# Fitting a minibinder to a 4-vinyl reductase 4VR domain

Covering a hydrophobic surface bordered by charges is a twofold problem: a binder must exclude water from the middle without burying unpaired polar groups at the rim. This site on a 4-vinyl reductase 4VR domain-containing protein posed that problem for a 76-residue minibinder. All structures and binding effects here were computed, and none was measured.

Target sequence: MAIDGNKIIHAVMEGSRIRDAKGIIPLFGVYLSLFFVRYYNRLSFNFEEKMGKEREAESAALLVEAAQECGYATFQGIRNSREWEELVVPMIETREDQIYSFAAIAVAFGWGDLEVIELIPDEKLLIRVSDSYEATGYLELYGHARSGKCYMLRGVAGAFMDLLYGENYPDGYFNFMAEEVFCRAKGDSYCEFVARRSSHKRIAQV

Starting binder: DEEKKKKKEYLDNIISKLEKGLKSKDPEEKKEALELFFEFQQEAFDEFIDIFPDDLDKLGLLLKILFQFIFGIFIK

In silico complex, binder last:
Amino acid sequence: MAIDGNKIIHAVMEGSRIRDAKGIIPLFGVYLSLFFVRYYNRLSFNFEEKMGKEREAESAALLVEAAQECGYATFQGIRNSREWEELVVPMIETREDQIYSFAAIAVAFGWGDLEVIELIPDEKLLIRVSDSYEATGYLELYGHARSGKCYMLRGVAGAFMDLLYGENYPDGYFNFMAEEVFCRAKGDSYCEFVARRSSHKRIAQV
Amino acid sequence: DEEKKKKKEYLDNIISKLEKGLKSKDPEEKKEALELFFEFQQEAFDEFIDIFPDDLDKLGLLLKILFQFIFGIFIK
Repeated sequence: MAIDGNKIIHAVMEGSRIRDAKGIIPLFGVYLSLFFVRYYNRLSFNFEEKMGKEREAESAALLVEAAQECGYATFQGIRNSREWEELVVPMIETREDQIYSFAAIAVAFGWGDLEVIELIPDEKLLIRVSDSYEATGYLELYGHARSGKCYMLRGVAGAFMDLLYGENYPDGYFNFMAEEVFCRAKGDSYCEFVARRSSHKRIAQV
Repeated sequence: DEEKKKKKEYLDNIISKLEKGLKSKDPEEKKEALELFFEFQQEAFDEFIDIFPDDLDKLGLLLKILFQFIFGIFIK
């Protein structure tokens, strides 16, 4: 059964109306805060810019590794939340429905219009995003890129597979890695990510 | 050399404050960390990278902290 993404989006919209005086939204087991898209883009792309063009591959690896580790922890927390238990679990019929649920939650958080195009259990996840905040932000700030720039979404795609098919939490991160095979920042019509099992060796030990 | 050591300690202290706010369950402490994060983000990147340009572990830690503020902070 397909996950009803509209139910998830509605729950996020209703939950986001309940916030404390400081603007913090407790939802899906995490504290959310609203930032302008520019702040998100500036964090990643200022880092890449400061490191320099000659270190672009190293910068990308560091960004994706950090995003994947954070995505792994965050979506584990979401999966253990009361909202997940009450809203998402009743819609789940197969283990794989968790991936569709994760994608719907990412959409509801405003990261982009993530669509699961293909899921082969324990092997492959293919996600297409036509309105990635990372690609849109890169184009606005710098114009066209020569390489994919959606580092956060790459990490997220890997983390989704880590959570389902990796070793038991917390030991399962980086069992999968994603590539961005198409990117709007490069002039492609959409962003597309493929995550597969990997023998990835981290370049940062945190 | 002594100046670099003081800058390293200052930056490590800032990162520690951000981590503490990240882990706090108190919304006031989280807001203080968010405010420090906004004030620090541009200047922190430039200075942190200048001081630790080849320390991949510290650069990775910086990015992990920054992304954790974007993703939301794990409550449990």

Each variant was compared with the parent, the best design up to that point. Substitutions were always in the binder, and the contact partners named are the target's.

## The helical face and its rim

The first variant changed the binder's third helix: L to Y at position 63, K to R at 64 and F to H at 67. The leucine and phenylalanine had lain against a hydrophobic patch including target F47, L63 and A66, while the lysine paired with E69. Predicted affinity fell sharply, and no reliable pose emerged. Polar rings probably suited this patch poorly, though the substitutions were not separated.

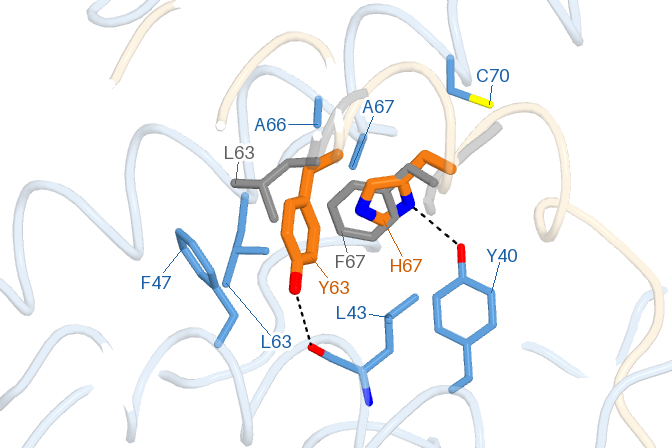
F to H at 67 and L to Y at 63 near target F47, L63 and A66, with old side chains gray, new ones orange and target residues blue. Only one of the repeated predictions is pictured each time, with dashes for its possible hydrogen bonds; a bond that most other predictions lack is treated as absent in the text.

Next came Q to L at position 41, L to I at 56 and I to Q at 73. The original residues had touched Y39, E58 and the backbone of Y31, respectively. This variant ranked better and became the parent. Binder L41 added L43 and I56 reached I203 and A204, while Q73 had no stable partner. The added nonpolar contact may explain the gain.

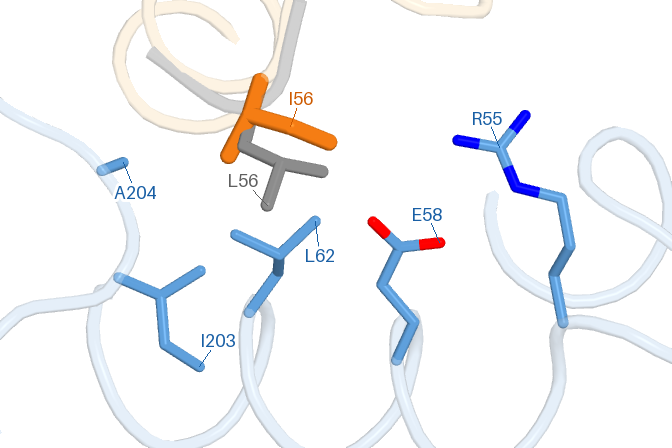
L to I at 56, with target E58, I203 and A204.

D to A at position 46, I to V at 49 and D to K at 54 replaced a hydrogen bond donor's partner at N46, a side chain against F47 and K50, and a salt bridge to R55. The result was expected to be a weaker binder. The valine kept its contacts and added M51, so losing the polar links beside a basic rim seemed the likelier cost.

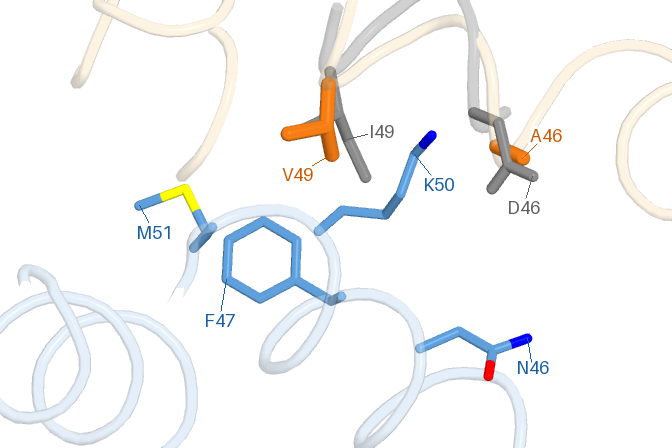
I to V at 49 and D to A at 46, with target N46, F47, K50 and M51.

Another variant combined E to N at position 35, L to M at 61 and F to W at 74. Only the leucine had a steady partner, V206. It ranked worse. The methionine still met V206 and the tryptophan reached S33, so the contacts left the decline unexplained.

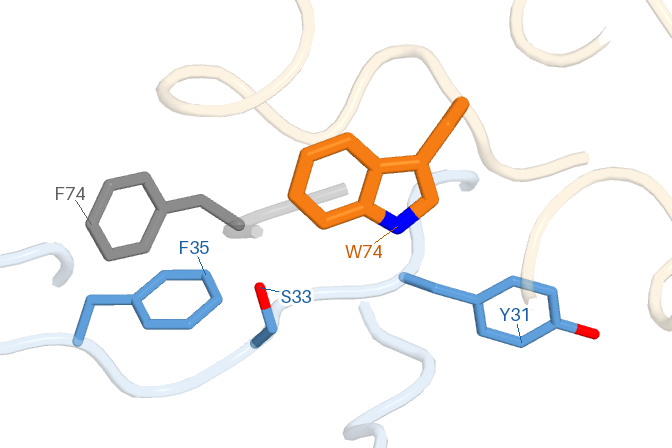
F to W at 74 near target Y31, S33 and F35, with the old binder laid onto the new pose.

Q to I at position 68, made alone, replaced a glutamine that grazed C70. Predicted affinity fell. The isoleucine made equally little contact, and binder L61 lost V206. A branched side chain may have shifted the helix; it also could not hydrogen-bond to T74, as the glutamine did in some models.

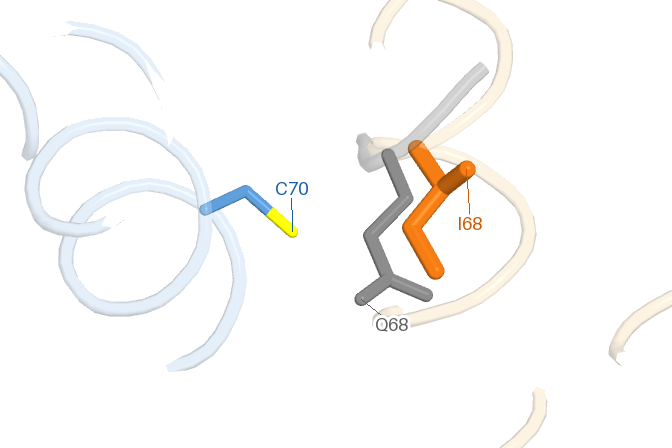
Q to I at 68 beside target C70.

## The binder's loops and neighboring contacts

P to K at position 53 altered the loop between the second and third helices, where proline's backbone had hydrogen-bonded to R55. The variant ranked better and was carried forward. Lysine kept that bond, laid its aliphatic stem against M51 and hydrogen-bonded to the backbone of K50. That extra reach, perhaps with greater loop freedom, was the likely benefit.

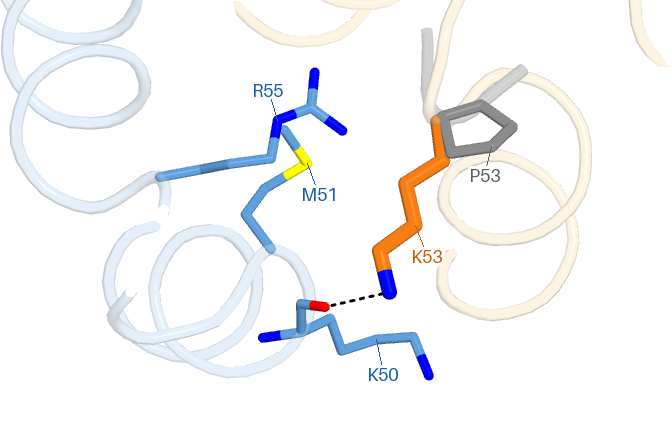
P to K at 53, with target K50, M51 and R55.

P to E at position 27 and F to P at 74 replaced residues that both leaned on Y31 in this parent. Predicted affinity rose, and both were kept. The glutamate retained Y31 despite approaching the like charge of D20, and the proline only brushed G29 and V30. Binder Q73 gained backbone pairing with Y31, suggesting that proline helped set the tail against the target's strand.

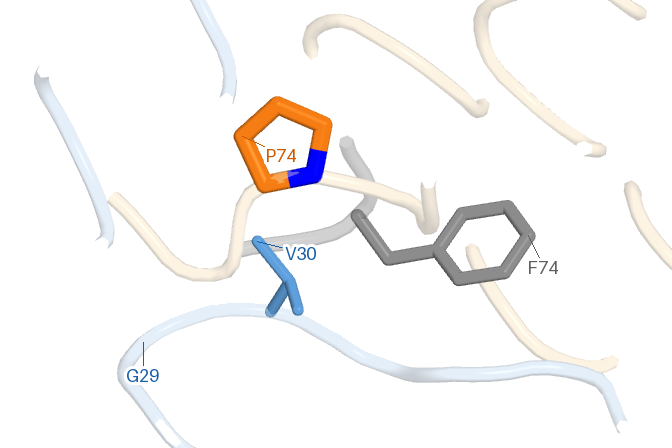
F to P at 74 near target G29 and V30, with the old binder laid onto the new pose.

D to E at position 50 lengthened the salt-bridge partner of K50, while F to I at 71 shrank a side chain lodged among C70, W111, M152 and V156. The ranking was essentially unchanged, so the parent stayed. The salt bridge and the V156 contact disappeared, but isoleucine apparently filled enough of the pocket.

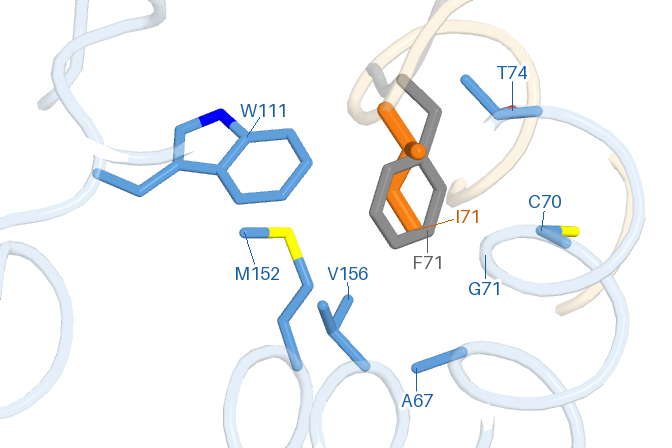
F to I at 71 among target C70, W111, M152 and V156.

F to K at position 38, Q to E at 42 and D to N at 57 came together. The phenylalanine had touched F35, the glutamine had no steady partner, and the aspartate bonded to the Q205 backbone. Expected to be a stronger binder, this became the parent. Binder K38 spanned F35 and Y39, E42 hydrogen-bonded to Y39, and N57 preserved the Q205 bond. Fuller engagement of Y39 plausibly helped.

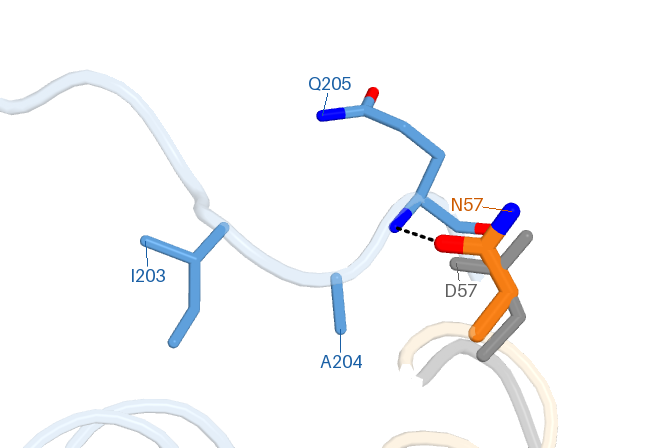
D to N at 57, with target I203, A204 and Q205.

K to R at position 53, L to K at 59 and L to A at 66 changed residues contacting M51 and R55, F47 and M51, and L43, respectively. Predicted affinity held level, and the parent was retained. The arginine paired with E54 and the lysine with E58, but both sat near R55, so repulsion may have offset attraction. Alanine still reached L43.

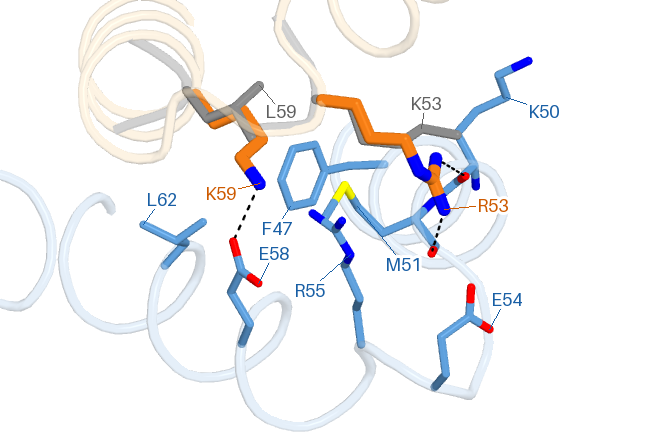
K to R at 53 and L to K at 59, with target E54, R55 and E58.

## The second helix, the strand edge and the central face

E to Y at position 35, K to Y at 38 and F to A at 45 replaced a faint contact with K22, the lysine across F35 and Y39, and a ring against L43, N46 and F47. This variant ranked worse. The tyrosines touched K22 and F35, but alanine lost the target, and binder positions 38, 41 and 42 all released Y39. Either loss could have mattered.

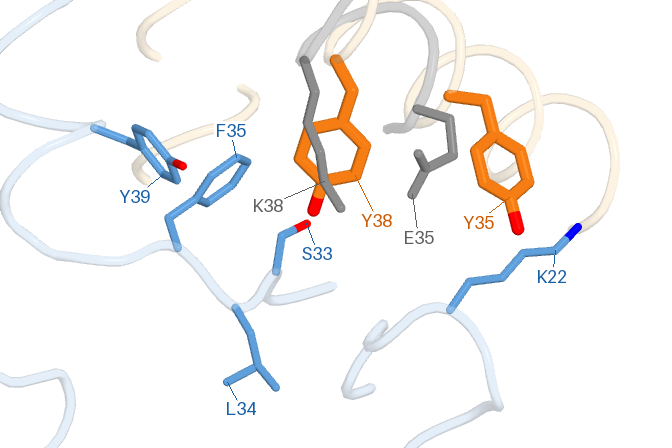
K to Y at 38 and E to Y at 35, with target K22, F35 and Y39.

E to K at position 35, D to L at 50 and I to V at 75 altered the faint K22 contact, the K50 salt bridge and a tail residue lying along P26 and G29 to Y31. The ranking hardly moved, and none was adopted. The lysine found no partner, leucine rested against K50, and valine gave up P26 but kept backbone pairing with G29. The salt bridge again looked dispensable.

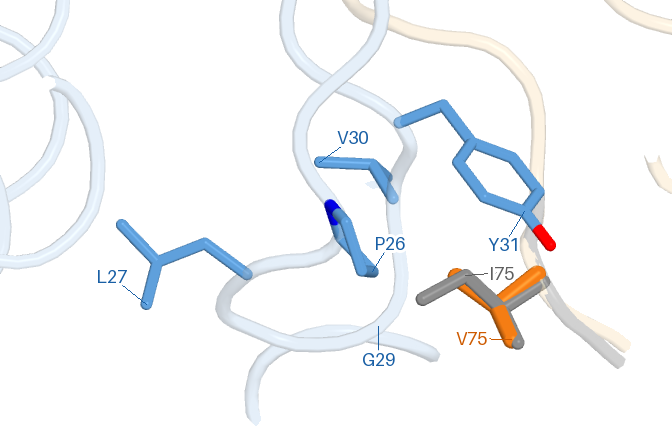
I to V at 75, with target P26, G29, V30 and Y31.

K to Q at position 64 alone removed the charge that paired with E69. Predicted affinity was about the same, leaving the parent in place. Glutamine hydrogen-bonded to E69, evidently an adequate exchange, since exposed salt bridges often contribute little in water.

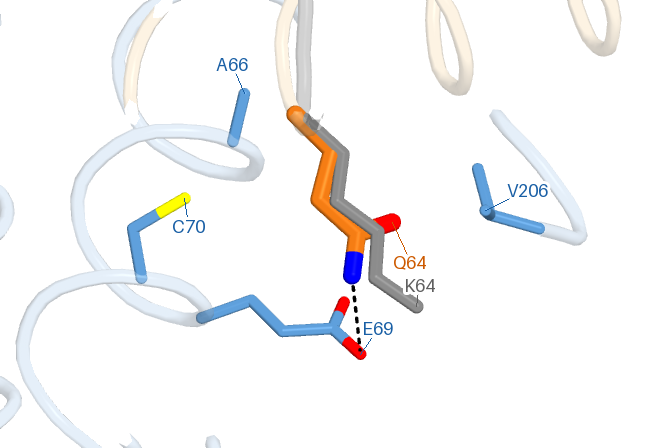
K to Q at 64 beside target E69.

K to A at position 30, E to D at 35 and F to Q at 45 changed the contacts with Y31, K22 and the L43 to F47 stretch. The variant ranked level with the parent, which stayed. Alanine still touched Y31, aspartate had no partner, and glutamine hydrogen-bonded to N46 and the L43 backbone. Those bonds may have compensated for the ring, as alanine at 45 could not.

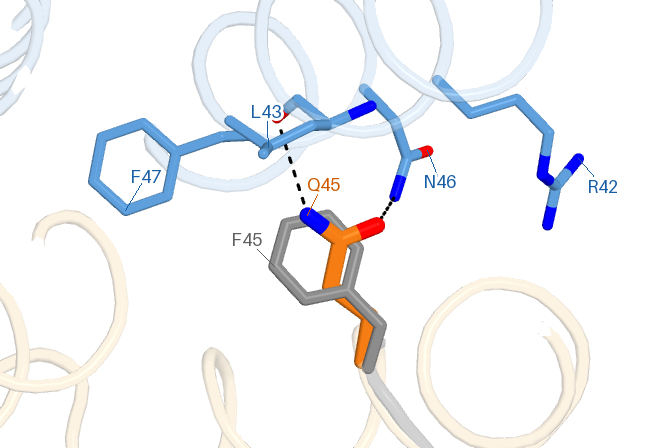
F to Q at 45, with target L43, N46 and F47.

E to K at position 27, L to I at 63 and P to S at 74 replaced a contact with Y31, a leucine against target F47, L62 and L63, and a proline skimming the strand. A weaker binder was predicted. The lysine only grazed Y31, isoleucine traded L62 for A66, and serine contacted as little as proline had. Binder K38 and E42 also lost Y39. Altered core shape or a looser tail could have been responsible.

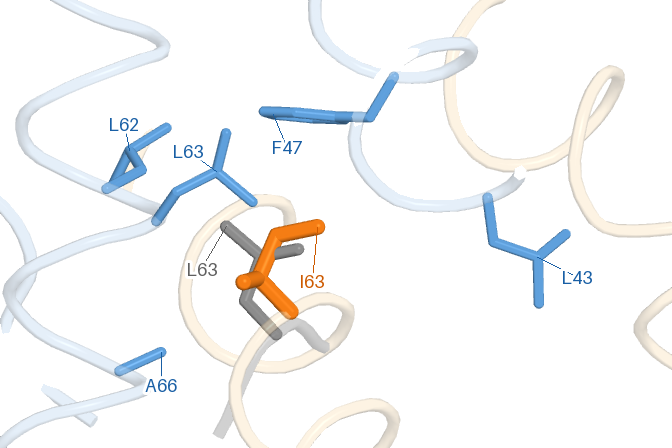
L to I at 63, with target F47, L62, L63 and A66.

## What the target favors

The best design was the parent that acquired K38, E42 and N57. It ranked far better than the start, with a confidently predicted interface.

Final binder: DEEKKKKKEYLDNIISKLEKGLKSKDEEEKKEALELFKEFLEEAFDEFIDIFKDDINKLGLLLKILFQFIFGQPIK

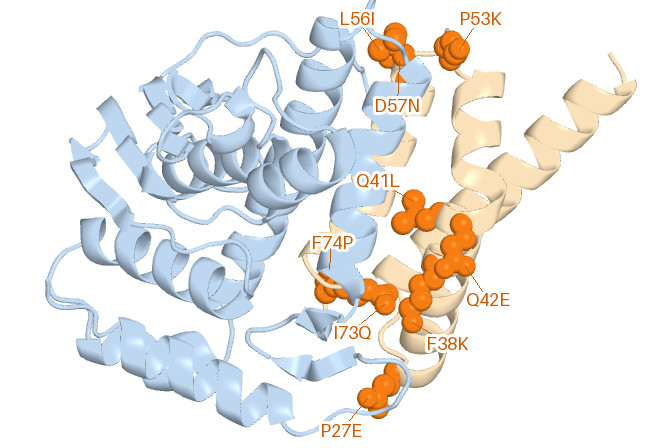
The final complex, with the target pale blue, the binder pale orange and side chains differing from the start as orange spheres.

The predictions favored a hydrophobic center built from binder L63, F67, I70 and F71, with isoleucine apparently tolerated at 71. Around it, they favored nonpolar residues at binder 41 and 56, glutamine at 68, and a long basic side chain at 53 against target M51. Binder K38 and E42 suited target Y39, while a tail containing P74 paired through its backbone with target G29 and Y31. Position 45 accepted an aromatic ring or a hydrogen-bonding amide, and neither 50 nor 64 appeared to need a charge.

The predictions argued against isoleucine at 68. More tentatively, because these substitutions came in groups, they disfavored polar rings at 63 and 67, replacing L63 even with isoleucine, truncating 45 to alanine, and removing the aspartates at 46 and 54 together.